Q: The target is a putative NADH dehydrogenase from Actinomycetota: MSEPTSEEAPERMTIVAWSGDLDKMWPTLILGSTGAAYGMRTTIFFTFWGLFPLVRDDVRITGKNTMTKALAGMNRPGISHMKLSKLQMAGAGPWMMKKLARDDKVTDPKELLDMCLELDVNLWPCEMTMEMLGLRQDQLIDGVGTPVGAATALSEMSKSQINLFI

The starting minibinder, our first reference, is: RIRYEDRVEALRIYESSPEEERRQAIIDFLRRKRRETGSERLIRALEFLIEMVEEVSDSTLEEMMRNVRRRVAAQ

The two are predicted to dock like this:
């Protein structure tokens, strides 16, 4: 059985990243950087807790009411503060996972995020999530696109041959 | 970061090279860009690209360069 011709190869990939868990963000960034390296127009739409890797590590989210402040305090933004969905033991779990990745020559999440930026991956922050959490563009890392709504994200997905929700 | 002008130059080099020299021509181009930059982040990205170009088949490299052509044409 012959493989498809190169003209049938995918040219666009869109990934929706809505989890703030390290073990889910890792494959998101791997696929993002790899898609870009294949020359694809590659977009990652960061929404809900998935937005947090794009927030600078020194930012603290403050809300207008007690409930919003409590929820923000339970999940610190910034890629260096991401927690595992399991094995979160006061930080020991994420440190162990990053250590194992380095020892097995797997690129760590911060380096993968930087690589996505250098390879010209579109890093799109969700507009609604930013409004809900009171985040401004200047609190995001450099090179991130302006906030994007769901309609724009869906339009990009409709043009993409590869669509992933992680 | 990789810029539009970098893509244009890479495409020109690829298309102007004989088929048997295309892979090496792209590798040489990427190595030159790596030498020209002082950015550690860009150096790592270029190393990633070089390793991928070294490992993929000629067919896959052609696919990659077709995607580059599409991106150049879109601007």
């Amino acid at each position: 059985m012959s493989e498809p011709t190169s003209e049938e190869a995918p040219e666009r990939m869109t990934i929706v990243a809505w989890s703030g868990d390290l073990d889910k963000m890792w494959p998101t960034l791997i696929l993002g950087s790899t898609g870009a390296a294949y020359g694809m127009r590659t977009t990652i739409f960061f929404t809900f807790w998935g937005l947090f890797p794009l927030v600078r590590d020194d930012v603290r989210i403050t809300g207008k009411n007690t409930m919003t402040k409590a929820l923000a305090g339970m999940n610190r933004p910034g890629i260096s503060h991401m927690k595992l969905s399991k094995l979160q033991m006061a930080g020991a779990g994420p440190w162990m996972m990053k250590k194992l990745a380095r020892d097995d020559k797997v690129t760590d999440p911060k380096e993968l995020l930087d690589m996505c930026l250098e390879l010209d991956v579109n890093l799109w922050p969700c507009e609604m999530t930013m409004e809900m959490l009171g985040l401004r563009q200047d609190q995001l890392i450099d090179g991130v696109g302006t906030p994007v709504g769901a309609a724009t994200a869906l339009s990009e997905m409709s043009k993409s041959q590869i669509n992933l929700f992680i | 970061r990789i810029r539009y002008e970098d893509r244009v130059e890479a495409l020109r080099i690829y298309e102007s090279s004989p088929e048997e020299e295309r892979r090496q021509a792209i590798i040489d181009f990427l190595r030159r860009k790596r030498r020209e930059t002082g950015s550690e982040r860009l150096i790592r990205a270029l190393e990633f690209l070089i390793e991928m170009v070294e490992e993929v088949s000629d067919s896959t490299l052609e696919e990659m360069m077709r995607n580059v052509r599409r991106r150049v044409a879109a601007q």

A: All structures and binding changes here are computer predictions, not lab measurements.

Q: The first mutant changes binder Arg44 to His and Phe48 to Gln, in helix 3. Arg44 grazes target Glu111 and Met115, while Phe48 rests against target Thr34, Ala37, Met115 and Leu119. How does it stack up against the reference?

A: Behind it, in predicted binding. Both new residues touch target Met115, but Gln48 loses the ring's other contacts. A polar amide probably suits this greasy patch poorly, though His44 may share the blame.

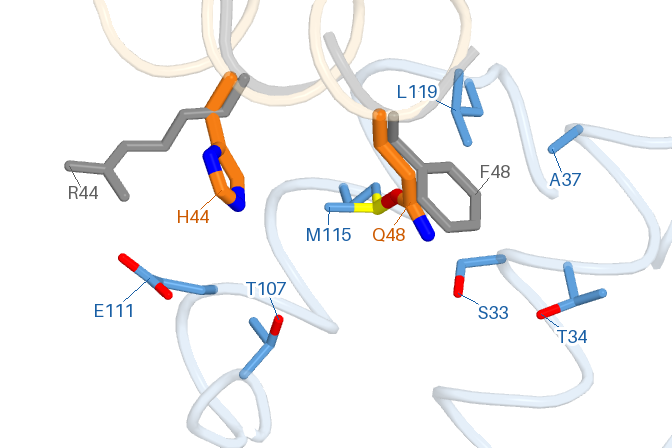
Arg44 to His and Phe48 to Gln near target Ala37, Met115 and Leu119, with old side chains gray, new ones orange and target residues blue. Throughout, dashed lines are the polar contacts of just the one model drawn; some don't hold up in repeat predictions, and the text doesn't count them.

Q: Binder Leu42 brushes target Glu118, and binder Ala45 sits against target Leu119. Does Leu42 to Tyr with Ala45 to Phe help or harm?

A: It harms predicted binding badly, leaving no reliable placement for the binder. Possibly a ring cannot fit where alanine's methyl group sits.

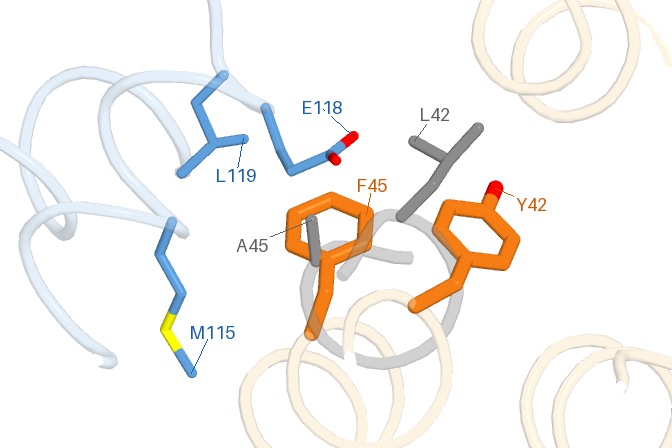
Leu42 to Tyr and Ala45 to Phe, near target Met115, Glu118 and Leu119.

Q: Binder Ile2, in a loop, hydrogen-bonds backbone to backbone with target Glu118. With Ile2 to Arg, plus Arg44 to Tyr beside target Glu111 and Met115, is binding tightened or loosened?

A: Greatly loosened, by the look of the prediction. The pose is too uncertain to show why, and arginine could in principle make the same backbone bond.

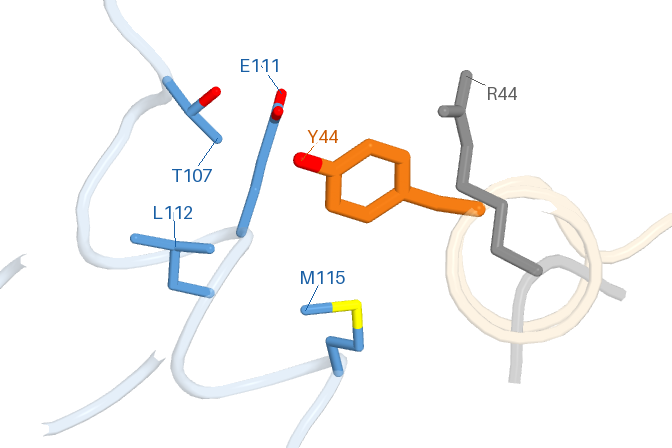
Arg44 to Tyr, near target Glu111 and Met115.

Q: Next come Ile2 to Asn at that backbone bond, Phe48 to Met on the greasy patch, and Arg66 to Thr in helix 4, where there is no lasting contact. How does this mutant fare?

A: Far worse in the prediction, with no dependable pose. Flexible methionine may cover the patch less well than a ring, but its effect is not isolated.

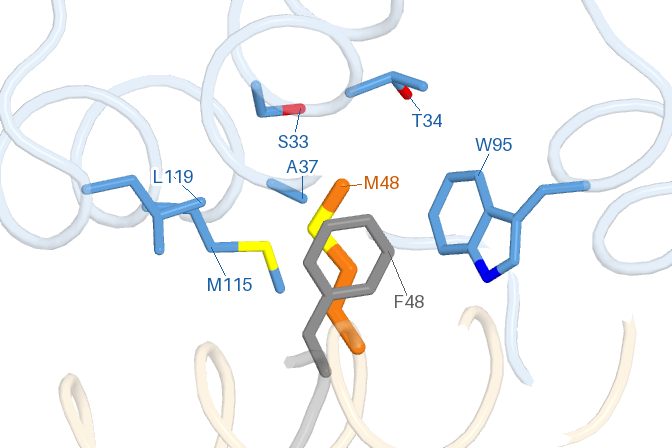
Phe48 to Met, near target Thr34, Ala37, Met115 and Leu119.

Q: In helix 4, binder Glu63 touches target Ala9, while binder Asn67 meets target Gly39 and hydrogen-bonds to the backbone of target Tyr38. Should Glu63 to Asp with Asn67 to Asp go into affinity maturation?

A: No; the pair is predicted to undermine binding severely, and the pose is unresolved. Aspartate lacks asparagine's hydrogen-bond donor and adds negative charge near target Glu11, either of which could hurt.

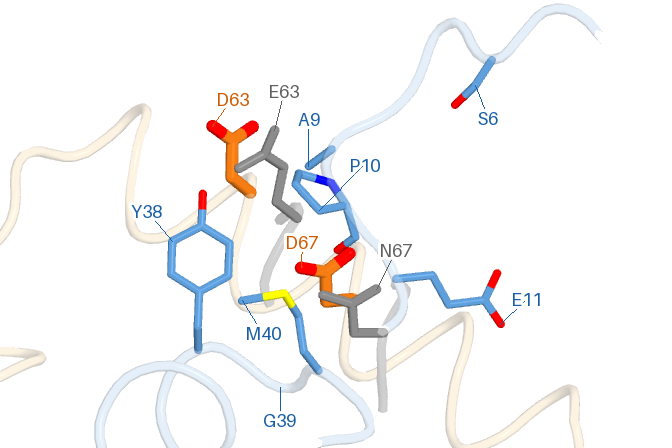
Glu63 to Asp and Asn67 to Asp, near target Ala9, Glu11 and Tyr38.

Q: Which direction does binding move with Leu42 to Tyr and Ala45 to Leu, again facing target Glu118 and Leu119?

A: Sharply downward, as computed, with no trustworthy pose. Crowding at position 45 would explain both mutants that enlarge it, but both also carry Tyr42, so the cause stays open.

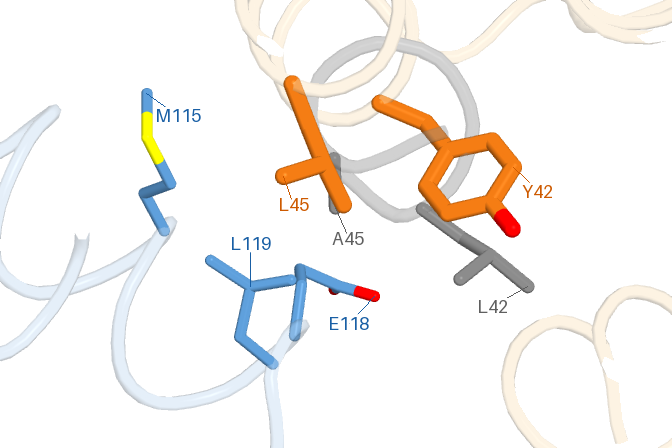
Leu42 to Tyr and Ala45 to Leu, near target Glu118 and Leu119.

Q: Binder Tyr4, in helix 1, has no stable target contact, and Leu42 only skims target Glu118. How does Tyr4 to Trp with Leu42 to Phe compare with the reference?

A: It is predicted to be ahead, and becomes the reference. Phe42 lies against target Glu118, and binder Arg71 gains a hydrogen bond to the backbone of target Met40. The ring plausibly covers glutamate's carbon stem better than leucine does. Trp4 makes no lasting contact, though it could contribute indirectly.

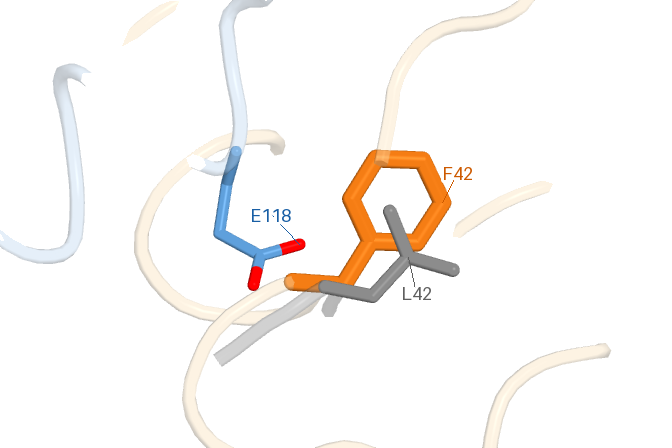
Leu42 to Phe, beside target Glu118.

Q: Binder Phe48 now covers target Ser33, Thr34, Ala37, Met115 and Leu119. One turn along, Met52 touches target Thr34, Ala37 and Tyr38. Tell me plainly whether Phe48 to Trp with Met52 to Phe helps or harms.

A: Neither, really, in the prediction, so the reference stays. Both rings keep the old contacts except target Thr34, while binder Ala45 and Leu49 lose target Leu119. The patch seems to accept larger aromatics, perhaps at a cost to neighboring packing.

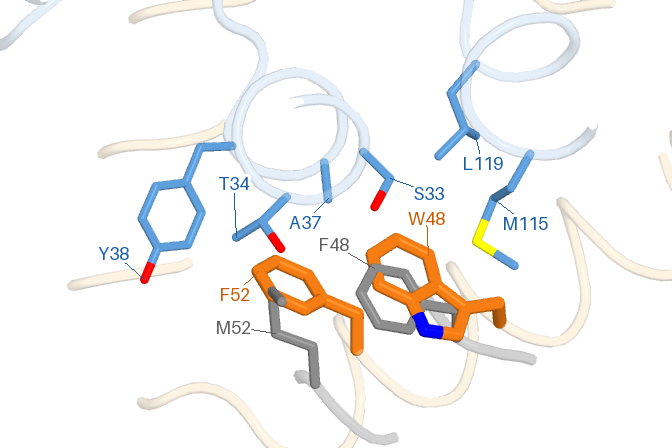
Phe48 to Trp and Met52 to Phe, near target Ala37, Tyr38, Met115 and Leu119.

Q: Binder Leu49 touches target Ala37 and Leu119, and binder Asn67 bonds to target Tyr38. Binder Arg70 contacts target Glu8 and Ala9 and forms a salt bridge with Glu11. Do Leu49 to Ile, Asn67 to Trp and Arg70 to Tyr tighten or loosen binding?

A: They are expected to loosen it greatly. No clear pose emerges, but bulky rings may disrupt helix 4's polar contacts, and the branching of Ile49 could also matter.

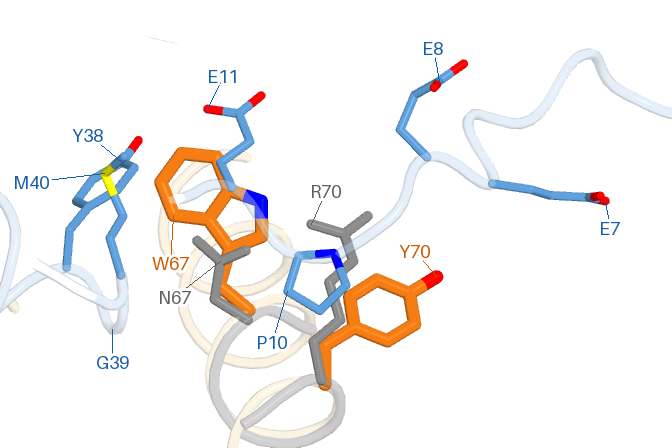
Asn67 to Trp and Arg70 to Tyr, near target Glu8, Glu11 and Tyr38.

Q: Take Asn67 to Arg, at the contact with target Tyr38 and Gly39, and Ala74 to Glu, at the end of helix 4, where alanine has no regular partner. How does that fare?

A: Better in predicted binding, making it the new reference. Arg67 keeps the old contacts, touches target Met40 and forms a salt bridge with target Glu11, which binder Arg70 gives up. Glu74 meets target Pro10 and pairs with target Arg12. Matching charges probably help, though the credit cannot be divided.

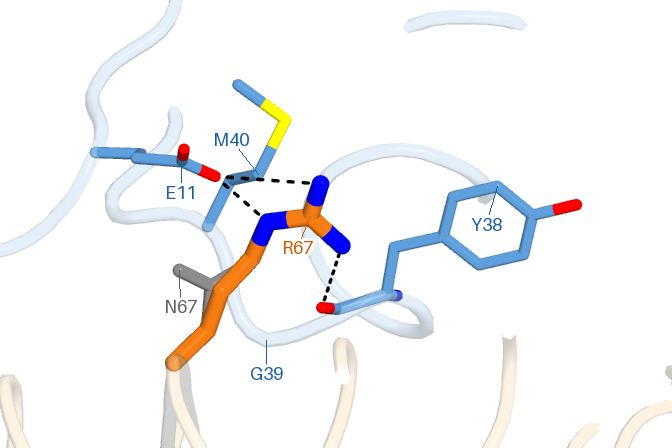
Asn67 to Arg, near target Glu11, Tyr38, Gly39 and Met40.

Q: Binder Leu30, in helix 2, has no persistent target contact, while Met52 lies on target Ala37 and Tyr38. Should Leu30 to Tyr with Met52 to Phe be carried forward?

A: No; modelled binding drops steeply. Phe52 keeps those contacts, but binder Arg1 and Arg7 lose their salt bridges to target Asp120. Since Phe52 is tolerated alongside Trp48, suspicion falls on Tyr30, which may shift the binder's own packing.

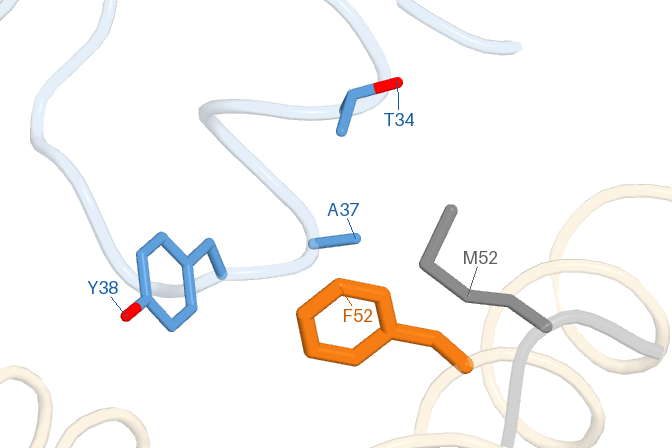
Met52 to Phe, near target Thr34, Ala37 and Tyr38.

Q: Binder Ser17, in a loop, has no steady partner, while Arg67 engages target Glu11, Tyr38, Gly39 and Met40. Which way does binding move with Ser17 to Leu and Arg67 to Asn?

A: Downward, the prediction says. Leu17 finds no partner either. Asn67 keeps the bond to target Tyr38 but loses Glu11, which pairs with binder Arg70 again. Binder Arg70 and Glu74 also come off target Pro10, so this rearrangement may be the cost.

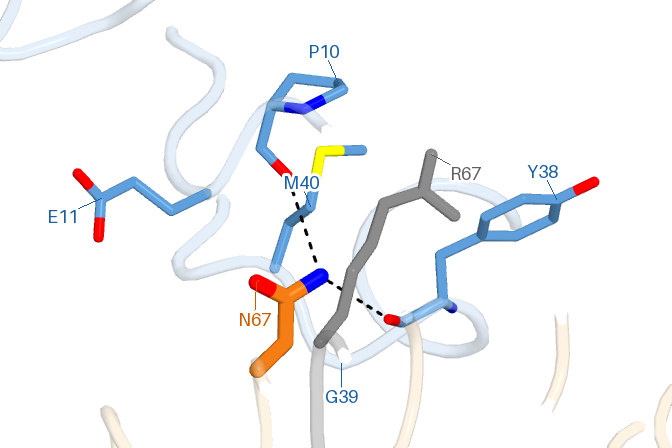
Arg67 to Asn, near target Pro10, Glu11 and Tyr38.

Q: Binder Glu63 sits near the like charge of target Glu11. How does Glu63 to Arg stack up when combined with Met52 to Phe, over target Ala37 and Tyr38, and Arg67 to Asn, at the bridge to Glu11?

A: Ahead in predicted binding, so this becomes the reference. Arg63 forms a salt bridge with target Glu11 and leans on Tyr38. Asn67 hydrogen-bonds to both, Phe52 retains methionine's contacts, and binder Glu74 gains a bridge to target Arg41. Turning repulsion into attraction at position 63 probably makes Arg67 dispensable, although no mutant tests it alone.

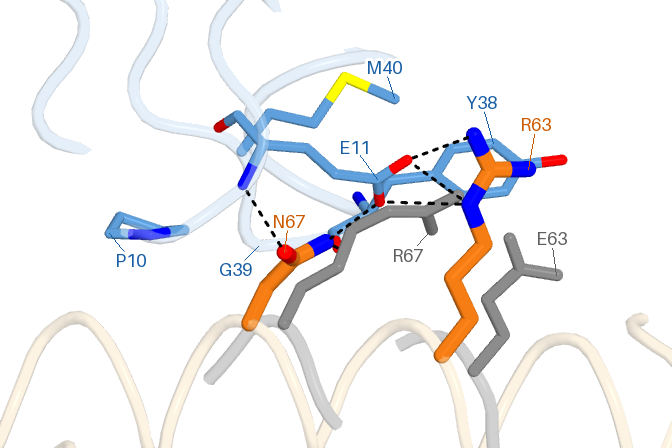
Glu63 to Arg and Arg67 to Asn, near target Glu11, Tyr38 and Gly39.

Q: Binder Phe42 rests on target Glu118, and Phe52 on target Ala37 and Tyr38. Does Phe42 to Trp with Phe52 to Asn help or harm?

A: Neither, as computed, and the reference stands. Trp42 still covers target Glu118. Asn52 keeps target Ala37 but loses Tyr38, which binder Val56 now touches, perhaps compensating.

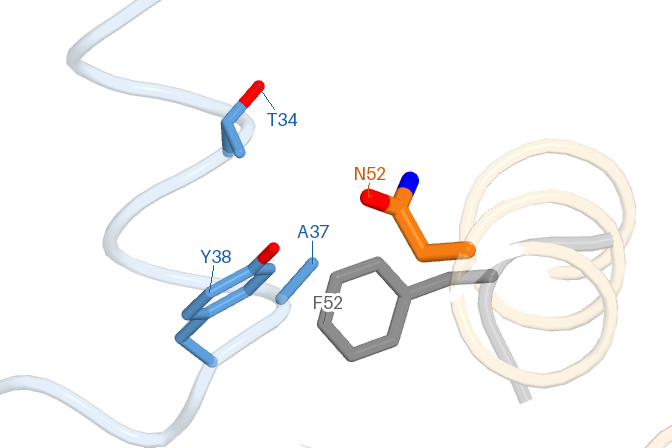
Phe52 to Asn, near target Ala37 and Tyr38.

Q: Binder Ile2 bonds to the backbone of target Glu118 and touches Leu119, while binder Leu30 still lacks a partner. With Ile2 to Leu and Leu30 to Tyr, is binding tightened or loosened?

A: Loosened, going by the prediction. Leu2 only grazes those residues, losing the backbone bond, and Tyr30 makes no stable contact. Binder Arg1 and Arg7 again lose their bridges to target Asp120. Both Tyr30 mutants share that loss, suggesting an indirect effect, though Leu2 may add to it.

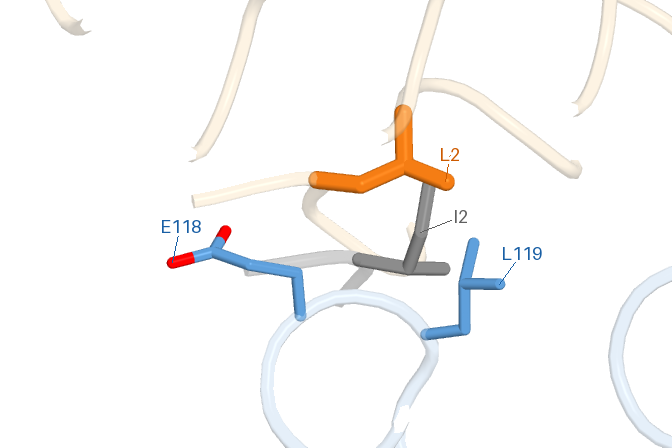
Ile2 to Leu, near target Glu118 and Leu119.

Q: Which design comes out best overall?

A: The one carrying Tyr4 to Trp, Leu42 to Phe, Met52 to Phe, Glu63 to Arg and Ala74 to Glu, with Asn67 restored. Its interface is confidently modelled, and its predicted binding is far better than the starting design's: RIRWEDRVEALRIYESSPEEERRQAIIDFLRRKRRETGSERFIRALEFLIEFVEEVSDSTLERMMRNVRRRVAEQ

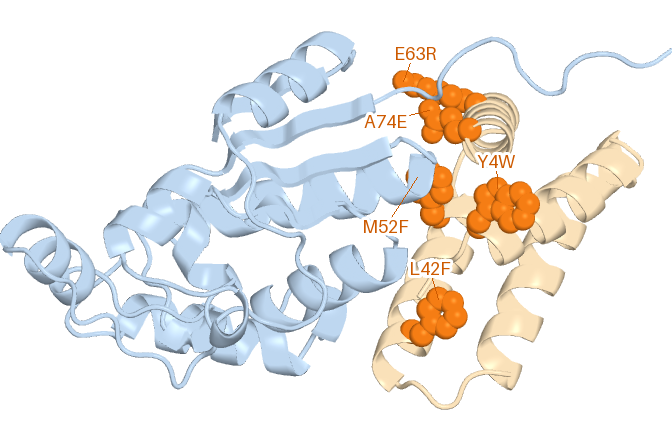
The final complex, with the target pale blue, the binder pale orange and side chains that differ from the start as orange spheres.

Q: What does this target want from a binder?

A: The predictions favor a hydrophobic center flanked by matched charges, though every mutant combines substitutions, so individual preferences are inferred. In the center, they favor an aromatic at binder position 48 over target Met115 and Leu119, with small Ala45 and Leu49 alongside. Phe or Trp at 42 suits target Glu118, while position 52 appears permissive.

On one flank, they favor arginine at binder position 63 or 67 facing target Glu11, a hydrogen-bond donor at 67 for the backbone of target Tyr38, and glutamate at 74 for target Arg12 and Arg41. On the other, they favor keeping binder Ile2 against target Glu118, and binder Arg1 and Arg7 paired with target Asp120.

They argue against bulk at binder position 45, at least alongside Tyr42, and against losing the ring at 48, placing Asp or Trp at 67, or placing Tyr at 30.